# Side-chain swaps in a minibinder against an ASCH domain

A protein surface rich in arginine and lysine poses a mixed chemical problem. A partner must accommodate the positive charges, cover the hydrocarbon stems beneath them, and replace the water it strips from exposed backbone. The site considered here, on an ASCH domain-containing protein from Candidatus Magasanikbacteria, combines these features with methionines, tyrosines and a few acids.

Target sequence: MEKTVMRMMRVKRQYFNAILAGTKPLEVRVGYSNIKGIKKGEHIRLECGRHYGIVEVADVRIYPTFAEMLAHEKAGQIVPDDSARALNILRSIYPKEKEDLGVYVFQFKVIKKATGN

Starting minibinder, 93 residues: MESIREIAHKVLFENSDVYELEYMIEKLENAKSEKEYISLLKFWIEQGILFAPLTEKQIKELKKEFSTKEALIELLKEVLKDKKEYDAKVKNQ

Computed backbone of the complex, before any changes:
Amino acid sequence: MEKTVMRMMRVKRQYFNAILAGTKPLEVRVGYSNIKGIKKGEHIRLECGRHYGIVEVADVRIYPTFAEMLAHEKAGQIVPDDSARALNILRSIYPKEKEDLGVYVFQFKVIKKATGN
Amino acid sequence: MESIREIAHKVLFENSDVYELEYMIEKLENAKSEKEYISLLKFWIEQGILFAPLTEKQIKELKKEFSTKEALIELLKEVLKDKKEYDAKVKNQ
Repeated sequence: MEKTVMRMMRVKRQYFNAILAGTKPLEVRVGYSNIKGIKKGEHIRLECGRHYGIVEVADVRIYPTFAEMLAHEKAGQIVPDDSARALNILRSIYPKEKEDLGVYVFQFKVIKKATGN
Repeated sequence: MESIREIAHKVLFENSDVYELEYMIEKLENAKSEKEYISLLKFWIEQGILFAPLTEKQIKELKKEFSTKEALIELLKEVLKDKKEYDAKVKNQ
């Protein structure tokens, strides 16, 4: 079972705090090859600076666009402090060519809160 | 026309706090090889999404402009200085 070098993701401070608090269970990424390789059941080390936590990928859902994704997902689980602007926020982060790689939604379950040095 | 350096500065400023910028500089200073540097930059692009607003053309330009860790450290130090100044102004309001 030696498939398990733990993947890492970096997240912005506000989203790092929300994910580990359980108020942001859905993480949205675009389909770079490393993102496409993330599977249900995988553990991921989430990093923000020298702090990290561990999450499990409880589910992976894929959509062709942010708009289609938001028709099926709860925006408050993606952008808990500003859910009404979720589409605008995602489009401001990612140019259209990045959206065209595919929209990946990772549902996280918090396994371990931990702080680094 | 805005240079890739100016674009990267804005993107790093918007997407990082002071503590993250300090940590990124530390990780780059501790990178022992070109391979480690390349892996770190790839991670920040693909799994850190620091440069998410950049197009693929701009990512290619970024990689050329910051072909060495020292070049990227210099940029990060400039961003860090500006971020500290901004944070100080916001705190005083």

All structures and binding effects described here are computed, and none is measured. Each design is built on and compared with the reference, the best design up to that point. Swaps always refer to the binder.

## The helix 1–2 edge and the loop after helix 3

Design 1 makes the swaps Y19E and I49V, and predicted affinity increases. On helix 2, Y19 only grazes target R13, whereas E19 forms a salt bridge with it, rests against target G49 and R50, and hydrogen-bonds to the backbone of the latter. In the loop, V49 retains the contact with target R29 and adds target Y94. The new charge pair is a plausible cause, although the swaps are not tested separately. Both enter the reference.

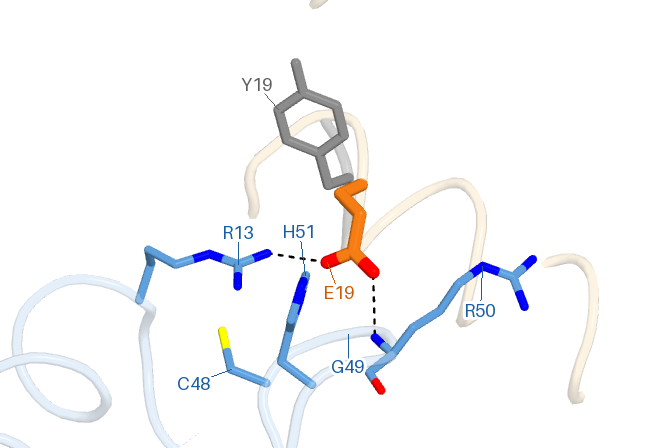
Y19E beside target R13, G49 and R50, with the old side chain gray, the new one orange and target residues blue. Each close-up shows one of several predicted models, with close polar atoms joined by dashes; a bond that most other predictions lack is treated as absent in the text.

Design 2, with E14R and N15R on helix 1, ranks worse. Position 14 loses a marginal contact with target K12, and position 15 loses a hydrogen bond to it. R15 keeps the backbone hydrogen bond to target R10 but brings a like charge close, which suggests repulsion. The salt bridge from binder E56 to target K98 also disappears.

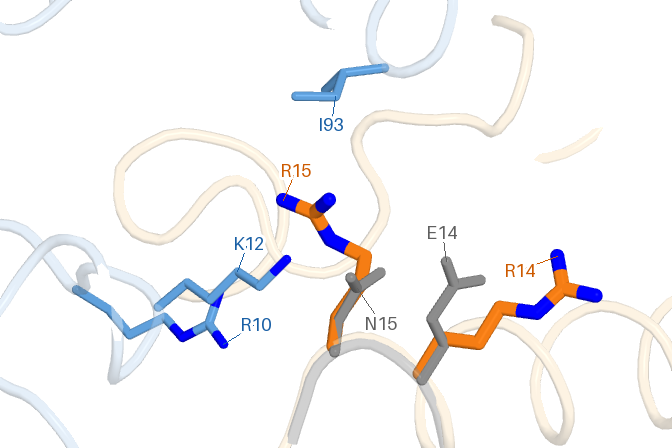
E14R and N15R with target R10, K12 and I93.

With L50G in design 3, predicted binding is weaker. This loop position trades a faint contact with target R10 for a backbone hydrogen bond to target Y94. Other contacts form, but binder E19 loses its hold on target G49 and R50. Glycine's flexibility may let the binder settle differently, at the expense of helix 2.

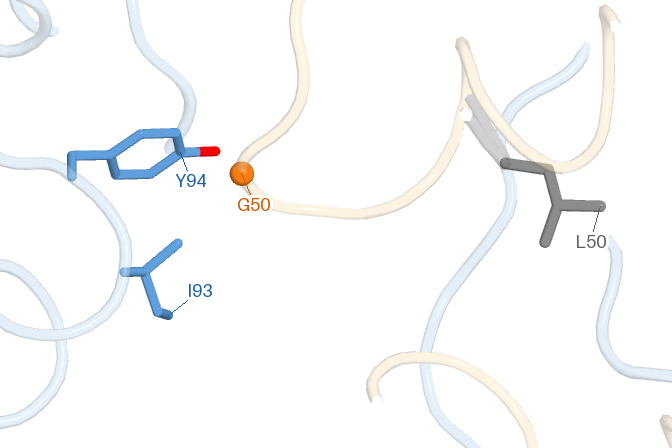
L50G near target I93 and Y94, with the old binder superimposed on the new pose.

## Helices 2 and 4 and the neighboring contacts

Design 4 combines Y23R and E56R, and predicted affinity decreases sharply. In the reference, Y23 lies against target G49 and R50, while E56 on helix 4 pairs with target K98 and contacts target E97. The variant has no reliable binding geometry. Each arginine would approach a positive target residue, so repulsion at either site could contribute.

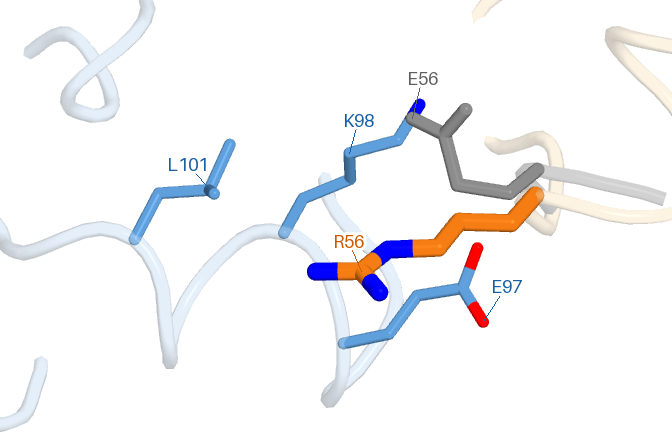
E56R overlaid on the reference pose, with target E97, K98 and L101.

E20Q, the only swap in design 5, is predicted to impair binding severely. E20 on helix 2 forms a salt bridge with target R10 and rests against target C48 and G49. With Q20, the binder cannot be placed with confidence. Glutamine preserves size while removing charge, which points to the charge as the important property.

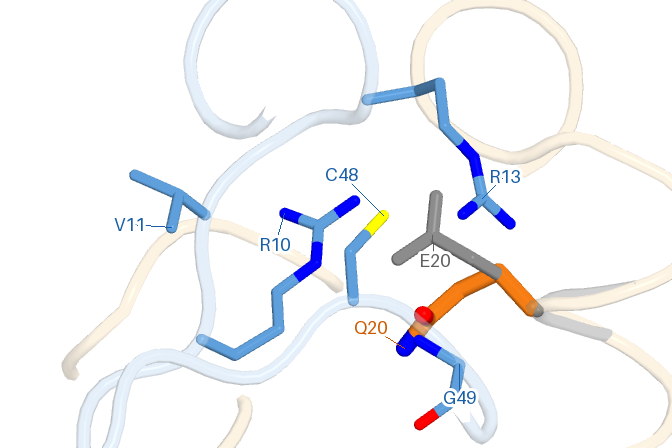
E20Q overlaid on the reference pose, with target R10, R13, C48 and G49.

Design 6 carries A52G, and the modelled interface deteriorates. The loop gives up alanine's contact with target I93 and gains a backbone hydrogen bond to target K98. Meanwhile, binder Q47 and G48 lose backbone hydrogen bonds to target R10, so the methyl group may help hold this stretch in register.

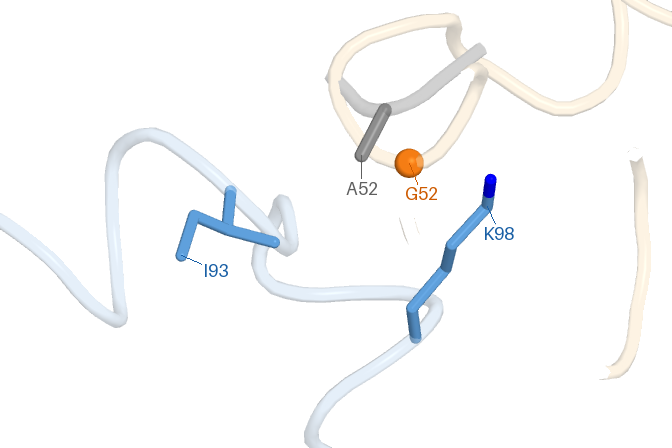
A52G with target I93 and K98.

Design 7 pairs N15K with L50F and ranks far worse. In the reference, N15 hydrogen-bonds to target K12 and, through its backbone, to target R10, which L50 just reaches. The variant's placement is uncertain. Lysine may be repelled by these basic residues, or phenylalanine may crowd the loop.

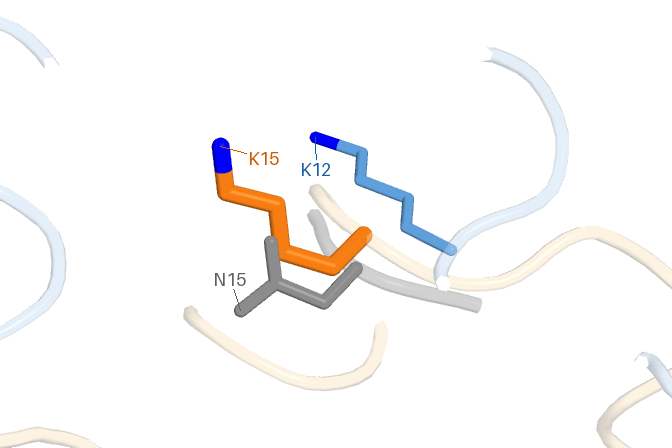
N15K overlaid on the reference pose, with target K12.

## Helix 3 and the approach to helix 4

L54T in design 8 leaves predicted affinity essentially unchanged. The loop's backbone hydrogen bond to target K98 fades to a slight contact. Binder Q47 gains contacts with target M9 and R10, while binder E19, F43 and E46 lose some packing. These changes may offset one another, and the reference keeps L54.

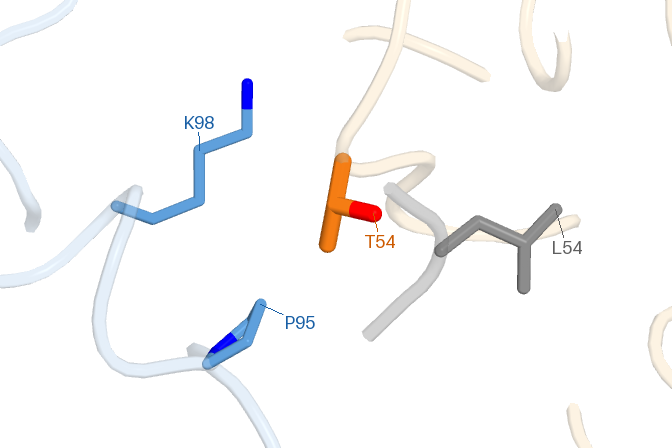
L54T near target P95 and K98, with the old binder superimposed on the new pose.

For design 9, with E14D and F43Q, predicted binding is much weaker. Either acid at position 14 only brushes target K12. On helix 3, however, F43 spans the target strand at M8, M9 and R10, whereas Q43 reaches only the first of these. Binder E19 and E46 also lose packing. Loss of the broad aromatic face is the likelier cause, though it is not isolated.

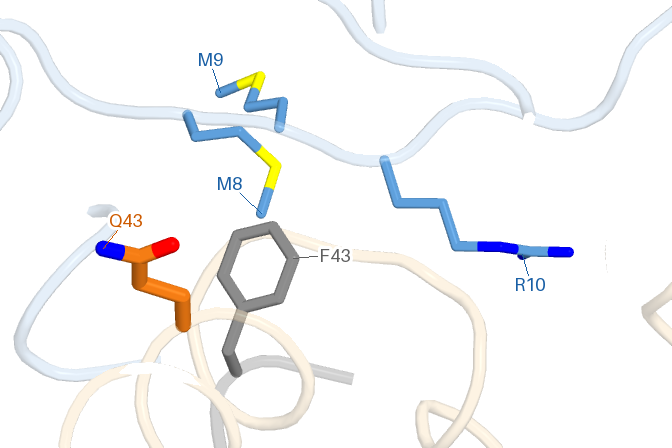
F43Q with target M8, M9 and R10.

Design 10 introduces P53G and D56 in place of glutamate (E56D), and the modelled interface improves. P53 makes only glancing contacts, while G53 forms main-chain hydrogen bonds with the backbone of target S92 and I93. Glycine offers an amide hydrogen and conformational freedom that proline lacks, which may allow this fit. D56 stays against target E97 but lacks the salt bridge to target K98 in this model, and binder Q47 rearranges its hydrogen bonds. Both swaps are carried forward, with their separate contributions unknown.

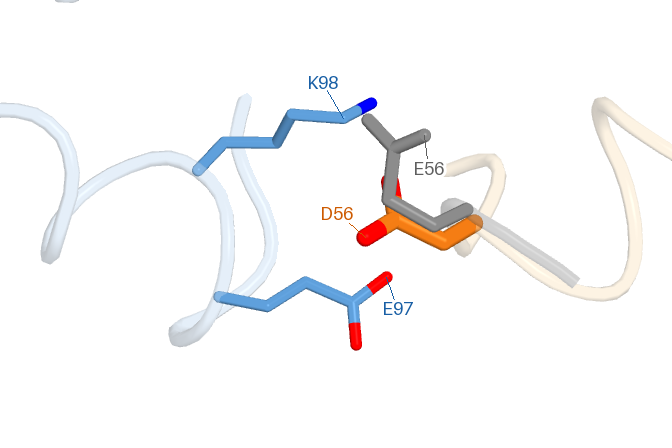
E56D with target E97 and K98.

## Around target R10 and R13

With D17V in design 11, predicted affinity decreases greatly. D17, in the loop between helices 1 and 2, forms a salt bridge with target R13. Valine cannot make that pair, and no dependable pose emerges. The acid appears to be needed even with binder E19 nearby.

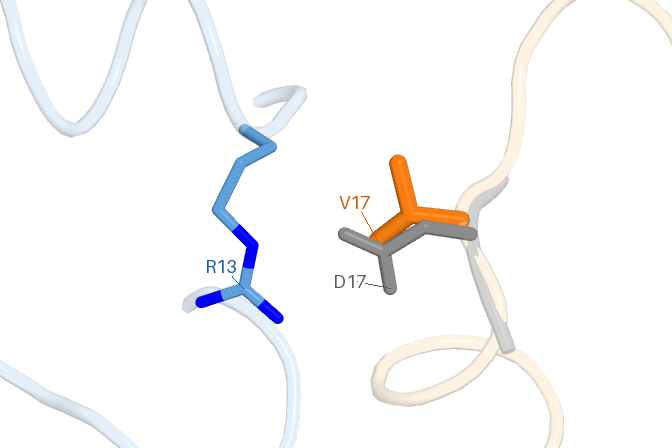
D17V overlaid on the reference pose, with target R13.

Design 12 carries Q47N, and predicted binding is stronger. Q47 on helix 3 lies against target R10 and hydrogen-bonds to its backbone and to target R29. N47 engages both residues through its own backbone and adds a hydrogen bond to target N34. Binder E46, G48 and V49 gain contacts with target N34, R10 and R29, respectively, although binder N15, E19 and E20 lose some. The shorter amide may seat the helix end more snugly. This design becomes the reference.

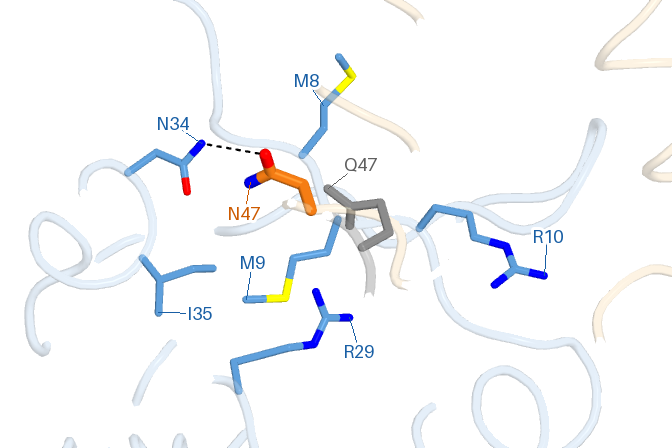
Q47N with target R10, R29 and N34.

E20G, in design 13, ranks far worse. Glycine removes the side chain that pairs with target R10 and touches target G49, and the binding geometry becomes uncertain. It may also destabilize helix 2, but loss of charge is the explanation that fits E20Q as well.

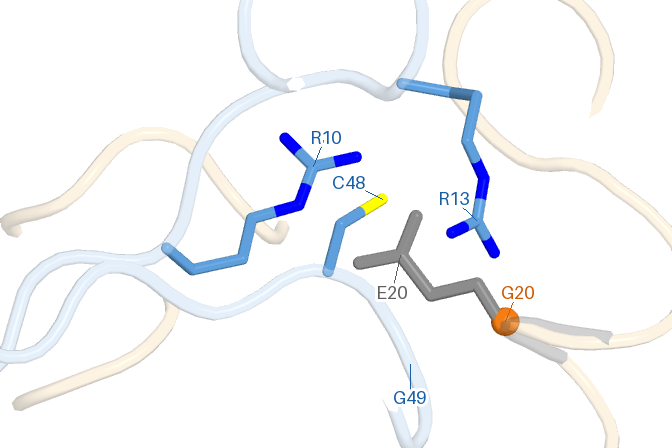
E20G overlaid on the reference pose, with target R10, R13, C48 and G49.

## The flanks at target Y32, R50 and K98

Design 14 joins Y23R with E46N, and the modelled interface deteriorates markedly. In the reference, Y23 covers target G49 and R50, while E46 rests on target Y32 and hydrogen-bonds to target N34. The variant cannot be positioned reliably. Y23R also occurs in design 4, which makes it the main suspect, but it is never tested alone.

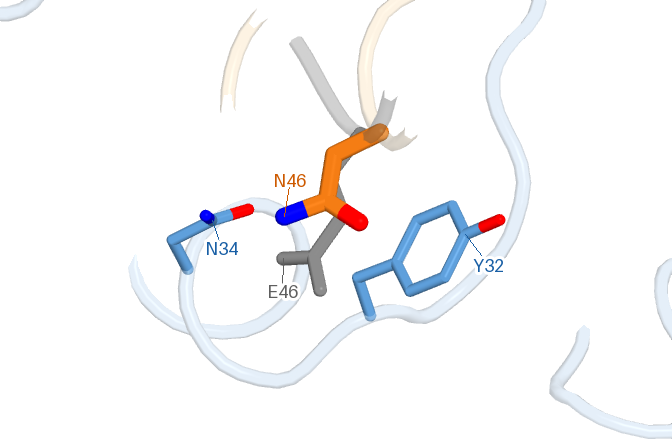
E46N overlaid on the reference pose, with target Y32 and N34.

In design 15, L54F is predicted to impair binding. Both side chains merely skim target P95 and K98, so the ring adds no local packing. Binder V49 loses target Y94, while binder L50 settles against target R10. These contacts do not clearly explain the result.

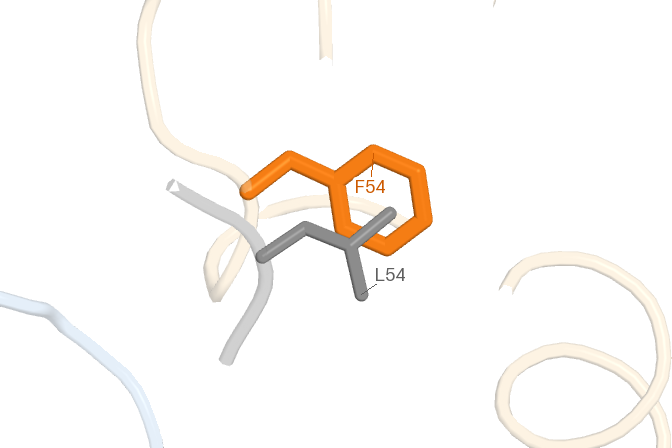
L54F, with no target residue near enough to be drawn.

Design 16, with Y23F and E46F, ranks about the same. F23 covers target G49 and R50 as tyrosine does, suggesting that the hydroxyl is dispensable. F46 keeps the contact with target Y32 but cannot hydrogen-bond to target N34, and binder E19 gains a salt bridge with target R50. Neither swap is retained.

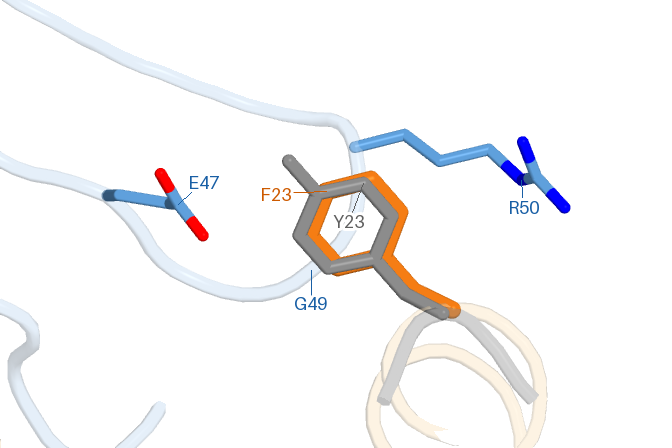
Y23F with target E47, G49 and R50.

When design 17 combines N15Q and D56L, predicted binding is far weaker. In the reference, N15 makes a backbone hydrogen bond to target R10, and D56 contacts target E97 and now pairs with target K98. The variant gives no trustworthy pose. The longer amide may fit poorly, or leucine may be unsuited to its charged surroundings.

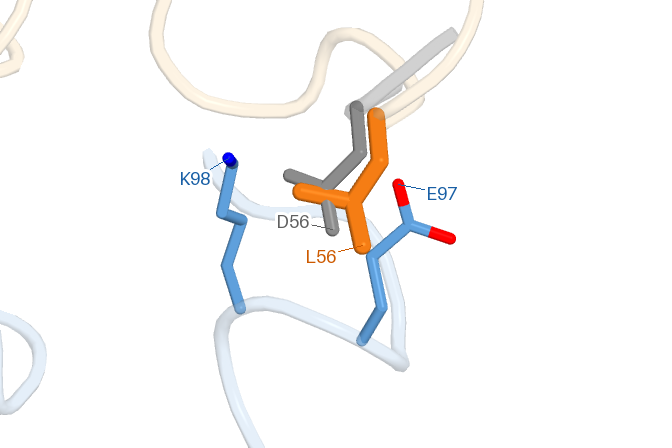
D56L overlaid on the reference pose, with target E97 and K98.

With E19D and D56H in design 18, predicted affinity holds roughly steady. D19 preserves the salt bridge to target R13 and the contacts with target R50, but no longer reaches target G49. H56 stays against target E97, shedding both the like-charge approach and the salt bridge to target K98. That bridge therefore appears dispensable. The reference is unchanged.

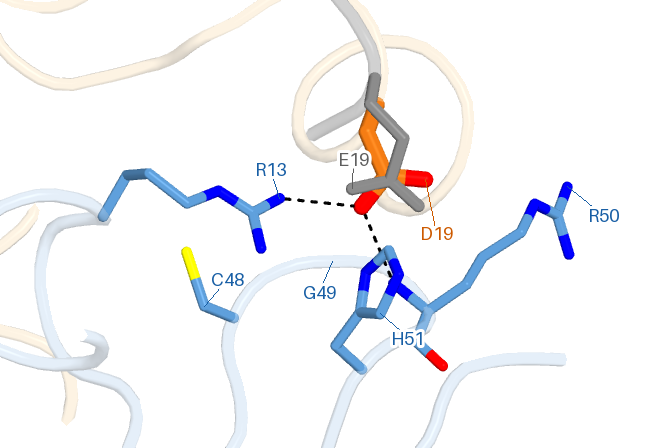
E19D with target R13, G49 and R50.

Design 19 makes the loop swaps L50W and T55D, and predicted affinity decreases. W50 lies more fully against target R10 than leucine does, while D55 loses threonine's slight contacts with target P95 and E97. Binder A52 gains target Y94, but binder V49 loses target R29 and Y94, and binder E46 loses target N34. Tryptophan may displace the loop, or target E97 may repel the new acid.

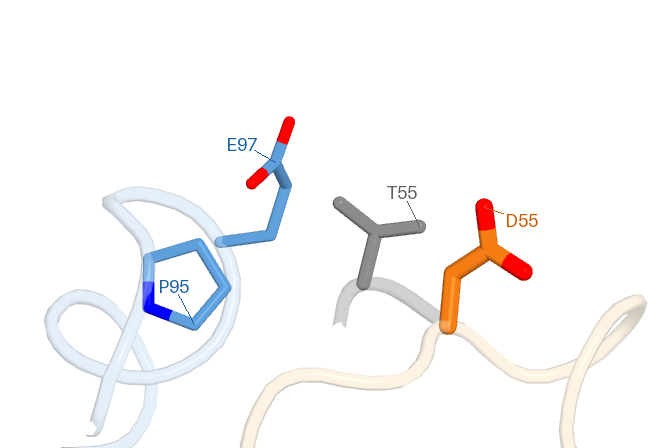
T55D with target P95 and E97.

## The interface as a whole

Design 12 is the best overall and ranks far better than the start, with a confidently predicted interface. It carries Y19E, Q47N, I49V, P53G and E56D.

Final sequence: MESIREIAHKVLFENSDVEELEYMIEKLENAKSEKEYISLLKFWIENGVLFAGLTDKQIKELKKEFSTKEALIELLKEVLKDKKEYDAKVKNQ

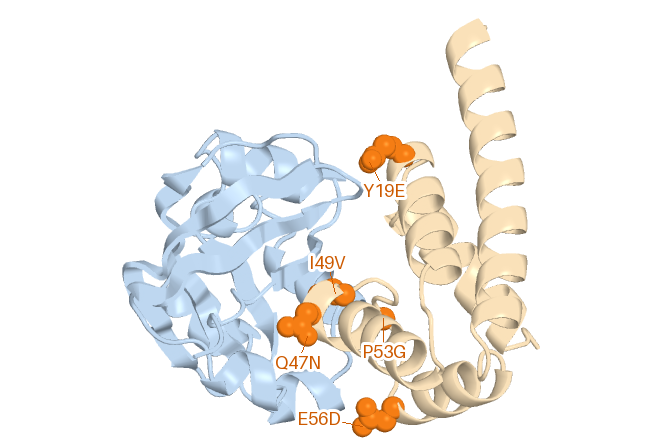
The final complex, with the target pale blue, the binder pale orange and side chains that differ from the start as orange spheres.

The predictions favor a binder with an acidic patch facing the target's arginines. Binder E20 pairs with target R10, and binder D17 and an acid at position 19 pair with target R13. Single swaps give the clearest support for D17 and E20. Aromatic rings appear to complement this patch, with binder F43 across target M8 to R10 and tyrosine or phenylalanine at binder position 23 over target G49 and R50, although that evidence comes from paired swaps.

From the end of helix 3 through the loop, the predictions favor compact residues that let the binder's backbone hydrogen-bond to the target: N47, together with V49, A52 and G53. Smaller is not always better, since glycine at position 50 or 52 weakens predicted binding. Binder position 15 is best left as asparagine, and position 56 accommodates an acid or, alongside E19D, histidine.

The predictions argue against removing the charge at binder position 17 or 20. They also disfavor the designs that put arginine or lysine opposite the target's basic residues, or bulky rings at loop positions 50 and 54.